# Nanobody variants against a Bacillaceae DNA-entry nuclease

The target, DNA-entry nuclease from Bacillaceae: MNEPLQELLTEHIPIQYYDNGWMMYHPYFHPNHMKKYSDSDCEYLCKYYEIDGVELMSLALGRPPKSIVQKIHILKKNNLYEHYKNLNKHWL

The starting nanobody, numbered sequentially along its chain: QVQLVESGGGLVQAGGSLRLSCAASGRPLTGFAVGWFRQAQGKEREFVATIIWFNGSTYYTNSVKGRFTISRDDATNTVYLQMNSLKPEDTAIYYCAAGPLLPNGTYISAKDYNYWGQGTQVTVSS

Here is the predicted structure of the unmutated complex.
Amino acid sequence: MNEPLQELLTEHIPIQYYDNGWMMYHPYFHPNHMKKYSDSDCEYLCKYYEIDGVELMSLALGRPPKSIVQKIHILKKNNLYEHYKNLNKHWL
Amino acid sequence: QVQLVESGGGLVQAGGSLRLSCAASGRPLTGFAVGWFRQAQGKEREFVATIIWFNGSTYYTNSVKGRFTISRDDATNTVYLQMNSLKPEDTAIYYCAAGPLLPNGTYISAKDYNYWGQGTQVTVSS
Repeated sequence: MNEPLQELLTEHIPIQYYDNGWMMYHPYFHPNHMKKYSDSDCEYLCKYYEIDGVELMSLALGRPPKSIVQKIHILKKNNLYEHYKNLNKHWL
Repeated sequence: QVQLVESGGGLVQAGGSLRLSCAASGRPLTGFAVGWFRQAQGKEREFVATIIWFNGSTYYTNSVKGRFTISRDDATNTVYLQMNSLKPEDTAIYYCAAGPLLPNGTYISAKDYNYWGQGTQVTVSS
């Protein structure tokens, strides 16, 4: 009797995908869409993006895959990606 | 990169209670489901309970609903399974598991979980 988490909370809003397979904005999966990224969000993103990949990161941060990639690009352009990736936290 | 260590197993009389702990290390679990499976002697590993880390949602197999409670502690990166009203049928090795979130994941299948602990024995005597 266990239903996928996604179906319980979508309220019958269909999940839509771009041609590349990335999920389009969905209010259940992306509750943080259009909200500012906190420093903690940026640290998580930069440390784990290459390990998790865009789709897991999208779900973990509650933001569409397109937003995740755009934020990574902005952080790299502003020379902040390596800064956040190397912040001194002891998660090993 | 996630290490899971279970503790809290043991021998308990039917009707008793036991609390399992699963300490996770290596990274934050924000993007993960973390849960418990159990395997009785001679049987396949079966789903018990899971918690979705970022929002705290929980899911239970039917035979444990109302008796078992899964919870998490962000400060210690630990998942707990409180087991009340234990029955001999609950006797098993209990495994902690963590797996990445997936849009189509059910979180009741062992294949959705990438990291596993070594297991802790729970024995419920009549």

All structures and binding outcomes here come from computation, not experiment.

Variant 1. The nanobody's CDR3 takes leucine in place of Pro100, which rests against target Leu56, and lysine in place of Asn104, which grazes target Gln6. Under these replacements, predicted affinity moves downward, so the starting sequence remains the working design. No reliable placement on the target emerges. A less rigid loop or the added positive charge could be responsible.

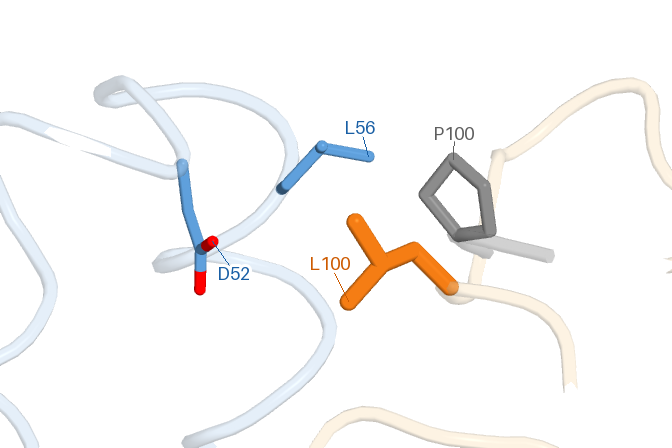
Leucine in place of Pro100 near target Asp52 and Leu56, with the old side chain gray, the new one orange and target residues blue. Here and below, any dashes link polar atoms that lie close in one sampled model; the text goes by what most predictions agree on, which may be fewer bonds.

Variant 2. Lysine goes in place of Arg27 in CDR1, and glutamine in place of Leu102 in CDR3. Arg27 hydrogen-bonds to target Tyr44, lies against Tyr48 and forms a salt bridge with Asp52, while Leu102's backbone bonds to target Gln6. Per the model, binding falls relative to the working design. The complex is too uncertain to read. Lysine keeps the charge but lacks arginine's flat guanidinium group, which may matter beside aromatic rings, though the glutamine could also be at fault.

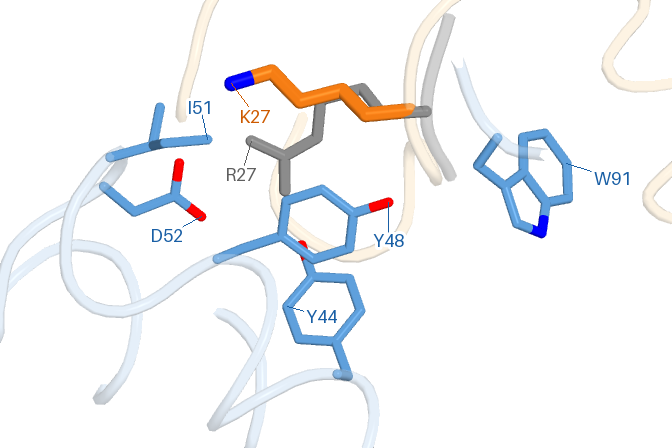
Lysine in place of Arg27, overlaid on the earlier pose, near target Tyr44, Tyr48 and Asp52.

Variant 3. CDR1 takes aspartate in place of Gly31, whose backbone bonds to target Tyr44, and CDR2 takes phenylalanine in place of Tyr59, which touches target Leu5. Owing to this pair, the complex is expected to weaken, and both are dropped. Its geometry is unresolved. A negative charge may be unwelcome here, but the loss of the tyrosine hydroxyl cannot be excluded.

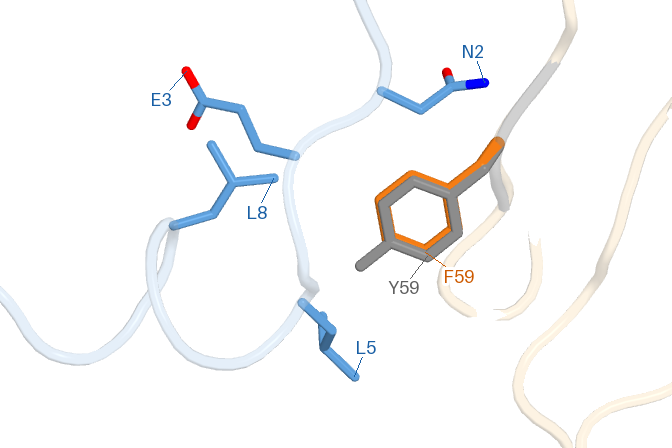
Phenylalanine in place of Tyr59, overlaid on the earlier pose, near target Leu5 and Leu8.

Variant 4. CDR1 takes phenylalanine in place of Gly26, which brushes target Trp91, and tryptophan in place of Arg27, the partner of target Tyr44, Tyr48 and Asp52. If the nanobody takes on both, its predicted engagement is impaired, so neither is kept. No trustworthy pose results. Tryptophan cannot form a salt bridge, and the loop may also miss glycine's flexibility.

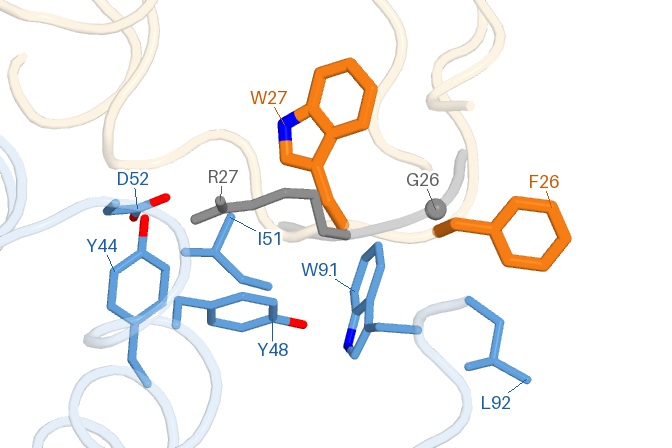
Tryptophan in place of Arg27 and phenylalanine in place of Gly26, overlaid on the earlier pose, near target Tyr48, Asp52 and Trp91.

Variant 5. Threonine goes in place of Pro28, which nestles among target Tyr44, Tyr48 and Trp91, and alanine in place of Ser57, a CDR2 residue with no lasting contact. These leave the nanobody a weaker predicted binder, and the working design stands. The model cannot place the variant with confidence. Position 28 is the likelier cause, since proline stiffens a loop and fits well against aromatic faces.

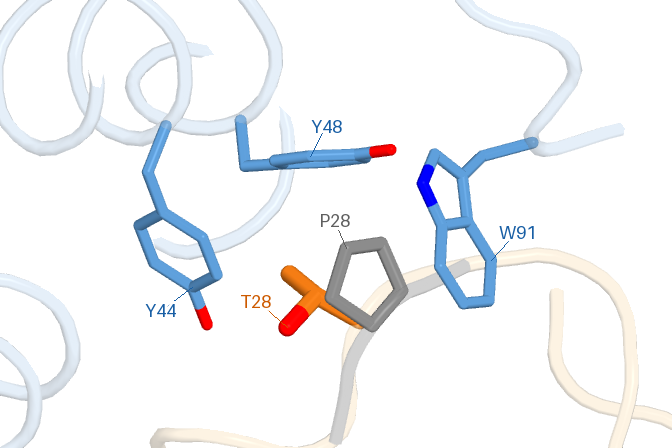
Threonine in place of Pro28, overlaid on the earlier pose, near target Tyr44, Tyr48 and Trp91.

Variant 6. CDR1 takes valine in place of Arg27, which pairs with target Asp52 and both nearby tyrosines, and methionine in place of Thr30, which touches target Tyr44 and Ala60. Looking at this pair, the computed verdict is unfavorable, and it is set aside. The pose is indeterminate. Valine has neither arginine's reach nor its charge, which may mask any effect of the methionine.

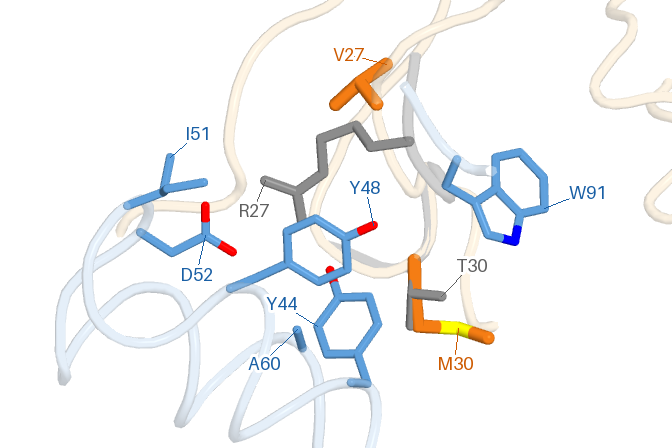
Valine in place of Arg27 and methionine in place of Thr30, overlaid on the earlier pose, near target Tyr44, Asp52 and Ala60.

Variant 7. Tyrosine goes in place of Phe54, which skims target Leu59 and Ala60 from CDR2, and glycine in place of Pro103 in CDR3. Pro103 lies against target Met23 and Leu59, and its backbone bonds to Gln6. Under these replacements, predicted affinity hardly moves, and the working design is retained. Tyr54 keeps the same light contacts, while Gly103 only brushes target Ile15, Met23, Phe29 and Leu59. The proline's contacts appear dispensable, at least in this pairing.

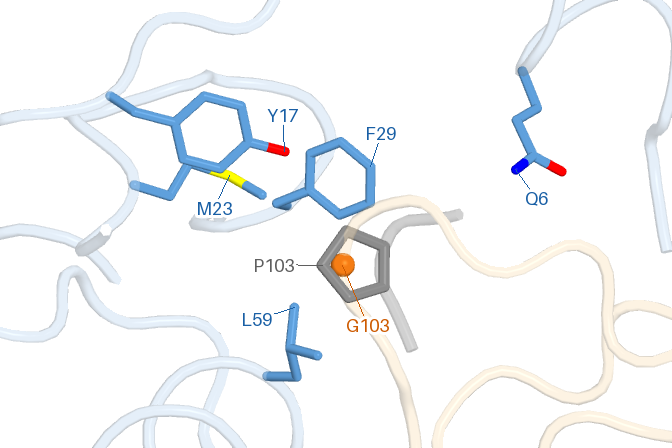
Glycine in place of Pro103, near target Gln6, Met23, Phe29 and Leu59.

Variant 8. CDR1 takes methionine in place of Gly26, at the edge of target Trp91, and threonine in place of Arg27, which spans target Tyr44, Tyr48 and Asp52. Per the model, binding moves downward, and neither carries forward. No dependable pose is found. Threonine can hydrogen-bond but is short and uncharged, again suggesting a need for arginine, although position 26 changes too.

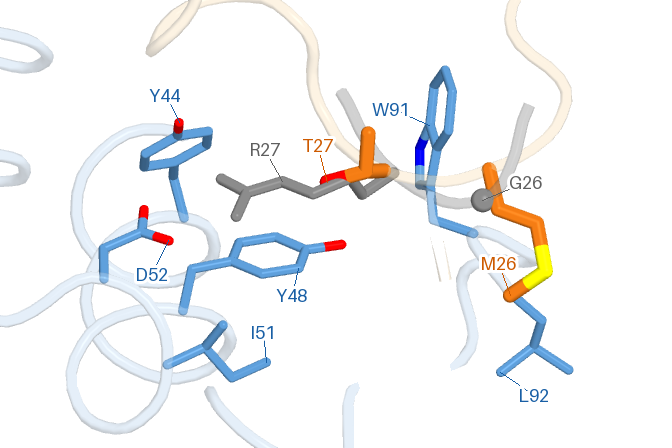
Threonine in place of Arg27 and methionine in place of Gly26, overlaid on the earlier pose, near target Tyr48, Asp52 and Trp91.

Variant 9. CDR3 takes aspartate in place of Gly105, which grazes target Pro4 and Gln6, and phenylalanine in place of Tyr107, which grazes target Leu5 and Gln6. Owing to these replacements, the modelled complex weakens, and they are discarded. Its arrangement is uncertain. Such faint contacts explain little, but glycine may allow a bend the loop needs.

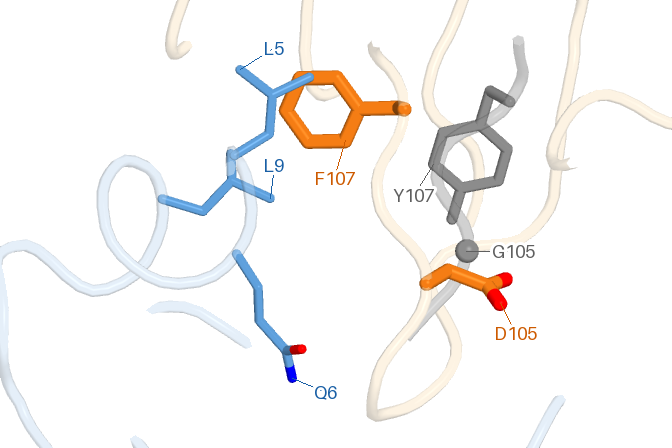
Phenylalanine in place of Tyr107 and aspartate in place of Gly105, near target Leu5, Gln6 and Leu9.

Variant 10. Serine goes in place of Phe54, which skims target Leu59 and Ala60, and aspartate in place of Asn104, which brushes target Gln6. If the nanobody takes on both, its engagement is predicted to be greatly enhanced, and this becomes the working design. Ser54 still only skims the same residues, Asp104 has no stable partner, and nanobody Tyr59 leaves target Leu5. The contacts do not explain the gain. Shedding an underused greasy ring or altering CDR3's charge might help, but neither replacement can be credited alone.

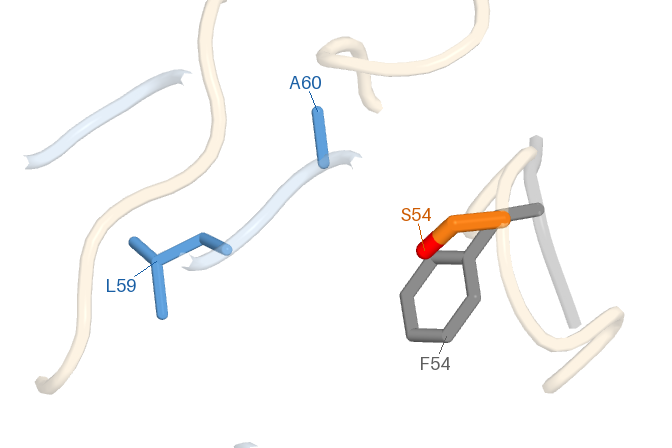
Serine in place of Phe54, near target Leu59 and Ala60.

Variant 11. Lysine goes in place of Arg27, which holds target Tyr44, Tyr48 and Asp52, and isoleucine in place of Ser54, lightly touching target Leu59 and Ala60. These leave the nanobody a much weaker predicted binder, so Arg27 and Ser54 stay. Lys27 preserves the hydrogen bond and salt bridge but leans on Tyr44 instead of Tyr48, and Ile54 meets target Tyr28. The pose shifts: nanobody Pro28 trades target Tyr48 for Ala60, and Thr30 leaves Tyr44 for target Pro31 and a bond to Ala60's backbone. Either replacement could drive this, but charge alone seems insufficient to seat CDR1.

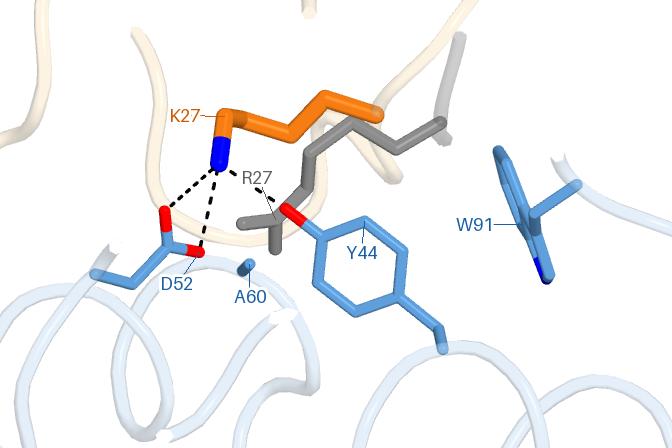
Lysine in place of Arg27, with the old binder overlaid on the new pose, near target Tyr44 and Asp52.

Variant 12. Arginine goes in place of Gly31, backbone-bonded to target Tyr44, and proline in place of Leu101, which rests on target Leu59 from CDR3. Looking at this pair, the predicted verdict is neutral, and it is not adopted. Arg31 bonds to target Ser40, forms a salt bridge with Asp41 and lies along Tyr44, Ala60 and Leu61, while Pro101 covers Leu59 and Ala60. In the shifted pose, nanobody Pro28 loses both target tyrosines and Thr30 loses Tyr44, perhaps cancelling the gains. The proximity of Asp41 could also explain why aspartate at 31 fares poorly in variant 3.

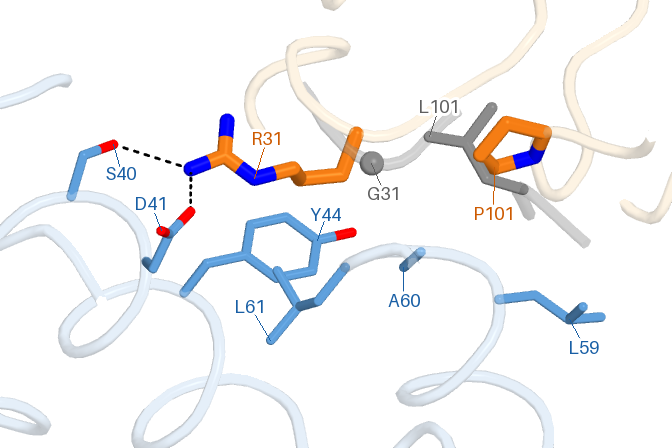
Arginine in place of Gly31 and proline in place of Leu101, with the old binder overlaid on the new pose, near target Ser40, Asp41, Tyr44 and Leu59.

Variant 13. Leucine goes in place of Thr30, which touches target Tyr44 and Ala60, and serine in place of Thr106, a CDR3 residue with no steady partner. Under these replacements, predicted affinity moves upward, and both enter the working design. Leu30 keeps the same neighbors, and Ser106 stays clear of the target. A larger nonpolar side chain plausibly fills the space by Tyr44 and Ala60 better, though the serine may contribute indirectly.

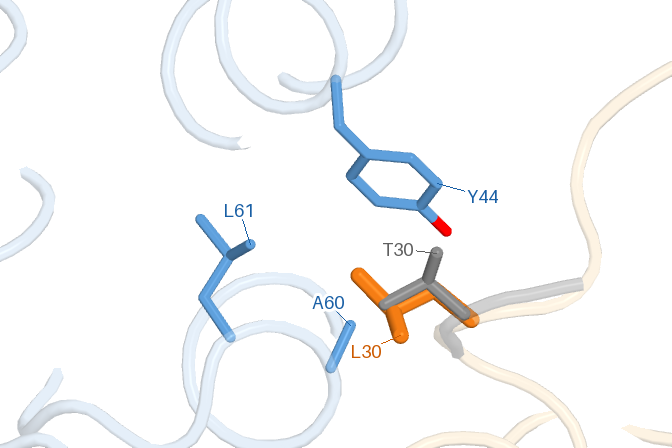
Leucine in place of Thr30, near target Tyr44, Ala60 and Leu61.

Variant 14. CDR3 takes leucine in place of Gly105 and aspartate in place of Ile108, neither of which now touches the target consistently. Per the model, binding drops steeply, and the working design is unchanged. Leu105 finds no partner, and Asp108 just reaches target Asn2. The pose moves, with nanobody Pro103 leaving target Phe29 and Tyr59 returning to target Leu5. As in variant 9, losing the glycine may distort CDR3, and replacing a nonpolar isoleucine with a charge could add to that.

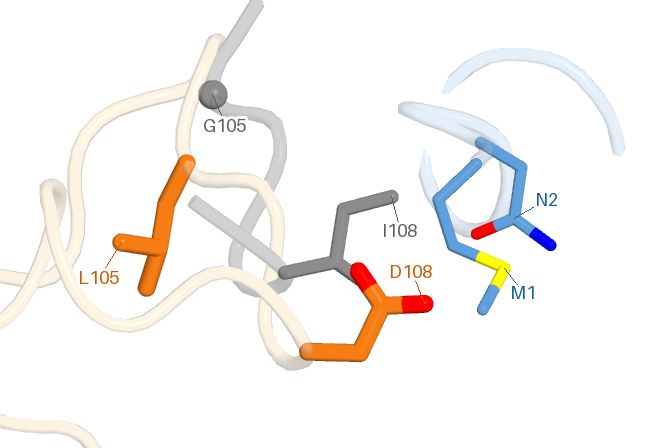
Aspartate in place of Ile108 and leucine in place of Gly105, near target Met1 and Asn2.

Variant 15. Proline goes in place of Gly31, backbone-bonded to target Tyr44, and lysine in place of Pro100, which rests against target Leu56. With these replacements, the complex is expected to hold about as before, and the working design stays. Pro31 gives up the hydrogen bond but touches Leu56, as does Lys100, presumably through its hydrocarbon stem. Nanobody Tyr59 gains a bond to target Tyr28. These exchanges seem to balance, and proline at 100 appears not to be essential.

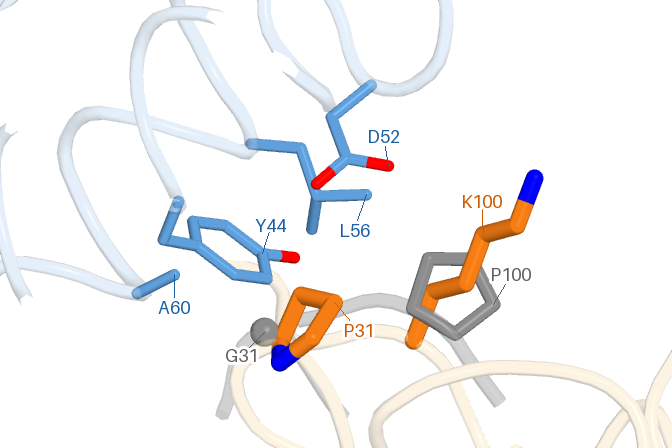
Proline in place of Gly31 and lysine in place of Pro100, near target Tyr44, Asp52 and Leu56.

Variant 16. CDR1 takes threonine in place of Pro28, which sits among target Tyr44, Tyr48 and Trp91, and tyrosine in place of Leu29, which has no regular target contact. If the nanobody takes on both, its engagement will likely be severely impaired, so neither is kept. No convincing pose remains. The echo of variant 5 points to the lost proline, though a bulky tyrosine could also disturb the loop.

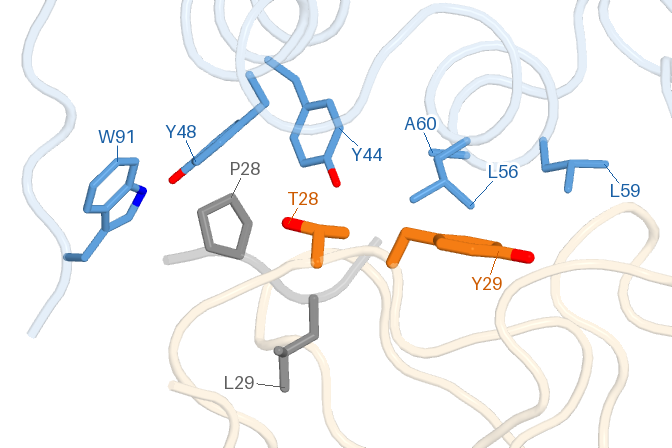
Threonine in place of Pro28 and tyrosine in place of Leu29, near target Tyr44, Tyr48 and Trp91.

The best design is variant 13, which carries Leu30, Ser54, Asp104 and Ser106. It has a confidently modelled interface and is predicted to bind far better than the start.

Its sequence: QVQLVESGGGLVQAGGSLRLSCAASGRPLLGFAVGWFRQAQGKEREFVATIIWSNGSTYYTNSVKGRFTISRDDATNTVYLQMNSLKPEDTAIYYCAAGPLLPDGSYISAKDYNYWGQGTQVTVSS

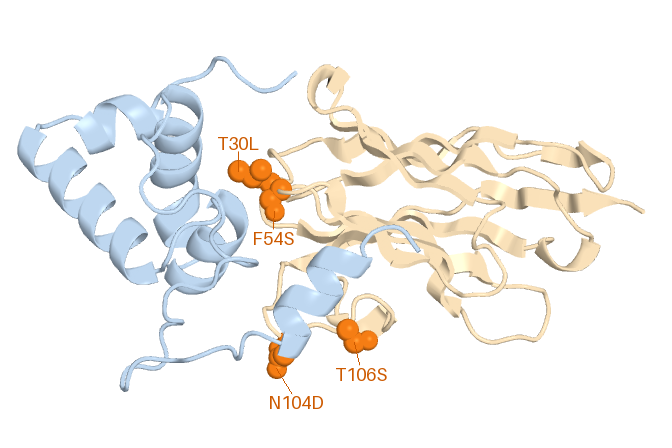
The final complex, with the target pale blue, the nanobody pale orange and side chains that differ from the start as orange spheres.

The predictions favor a CDR1 fitted to the target's aromatic patch. Position 27 suits arginine, which engages Tyr44, Tyr48 and Asp52 at once, and position 28 suits proline, set among Tyr44, Tyr48 and Trp91. Leucine at 30 offers a nonpolar surface to Tyr44 and Ala60. Gly31 bonds to Tyr44 through its backbone, though variants with arginine or proline there hold level.

In CDR3, the model favors hydrocarbon surface from Pro100 against target Leu56, Leu101 against Leu59, and Pro103 against Met23 and Phe29, with some latitude in side chain at each. Serine at 54 and aspartate at 104 are favored as a pair, for reasons the contacts leave open.

The predictions argue against replacing Arg27, even with lysine, against threonine at 28 or aspartate at 31, and against losing Gly26 or Gly105. Each of these changes comes with a second replacement, so the individual warnings remain inferences, best supported at positions 27 and 28.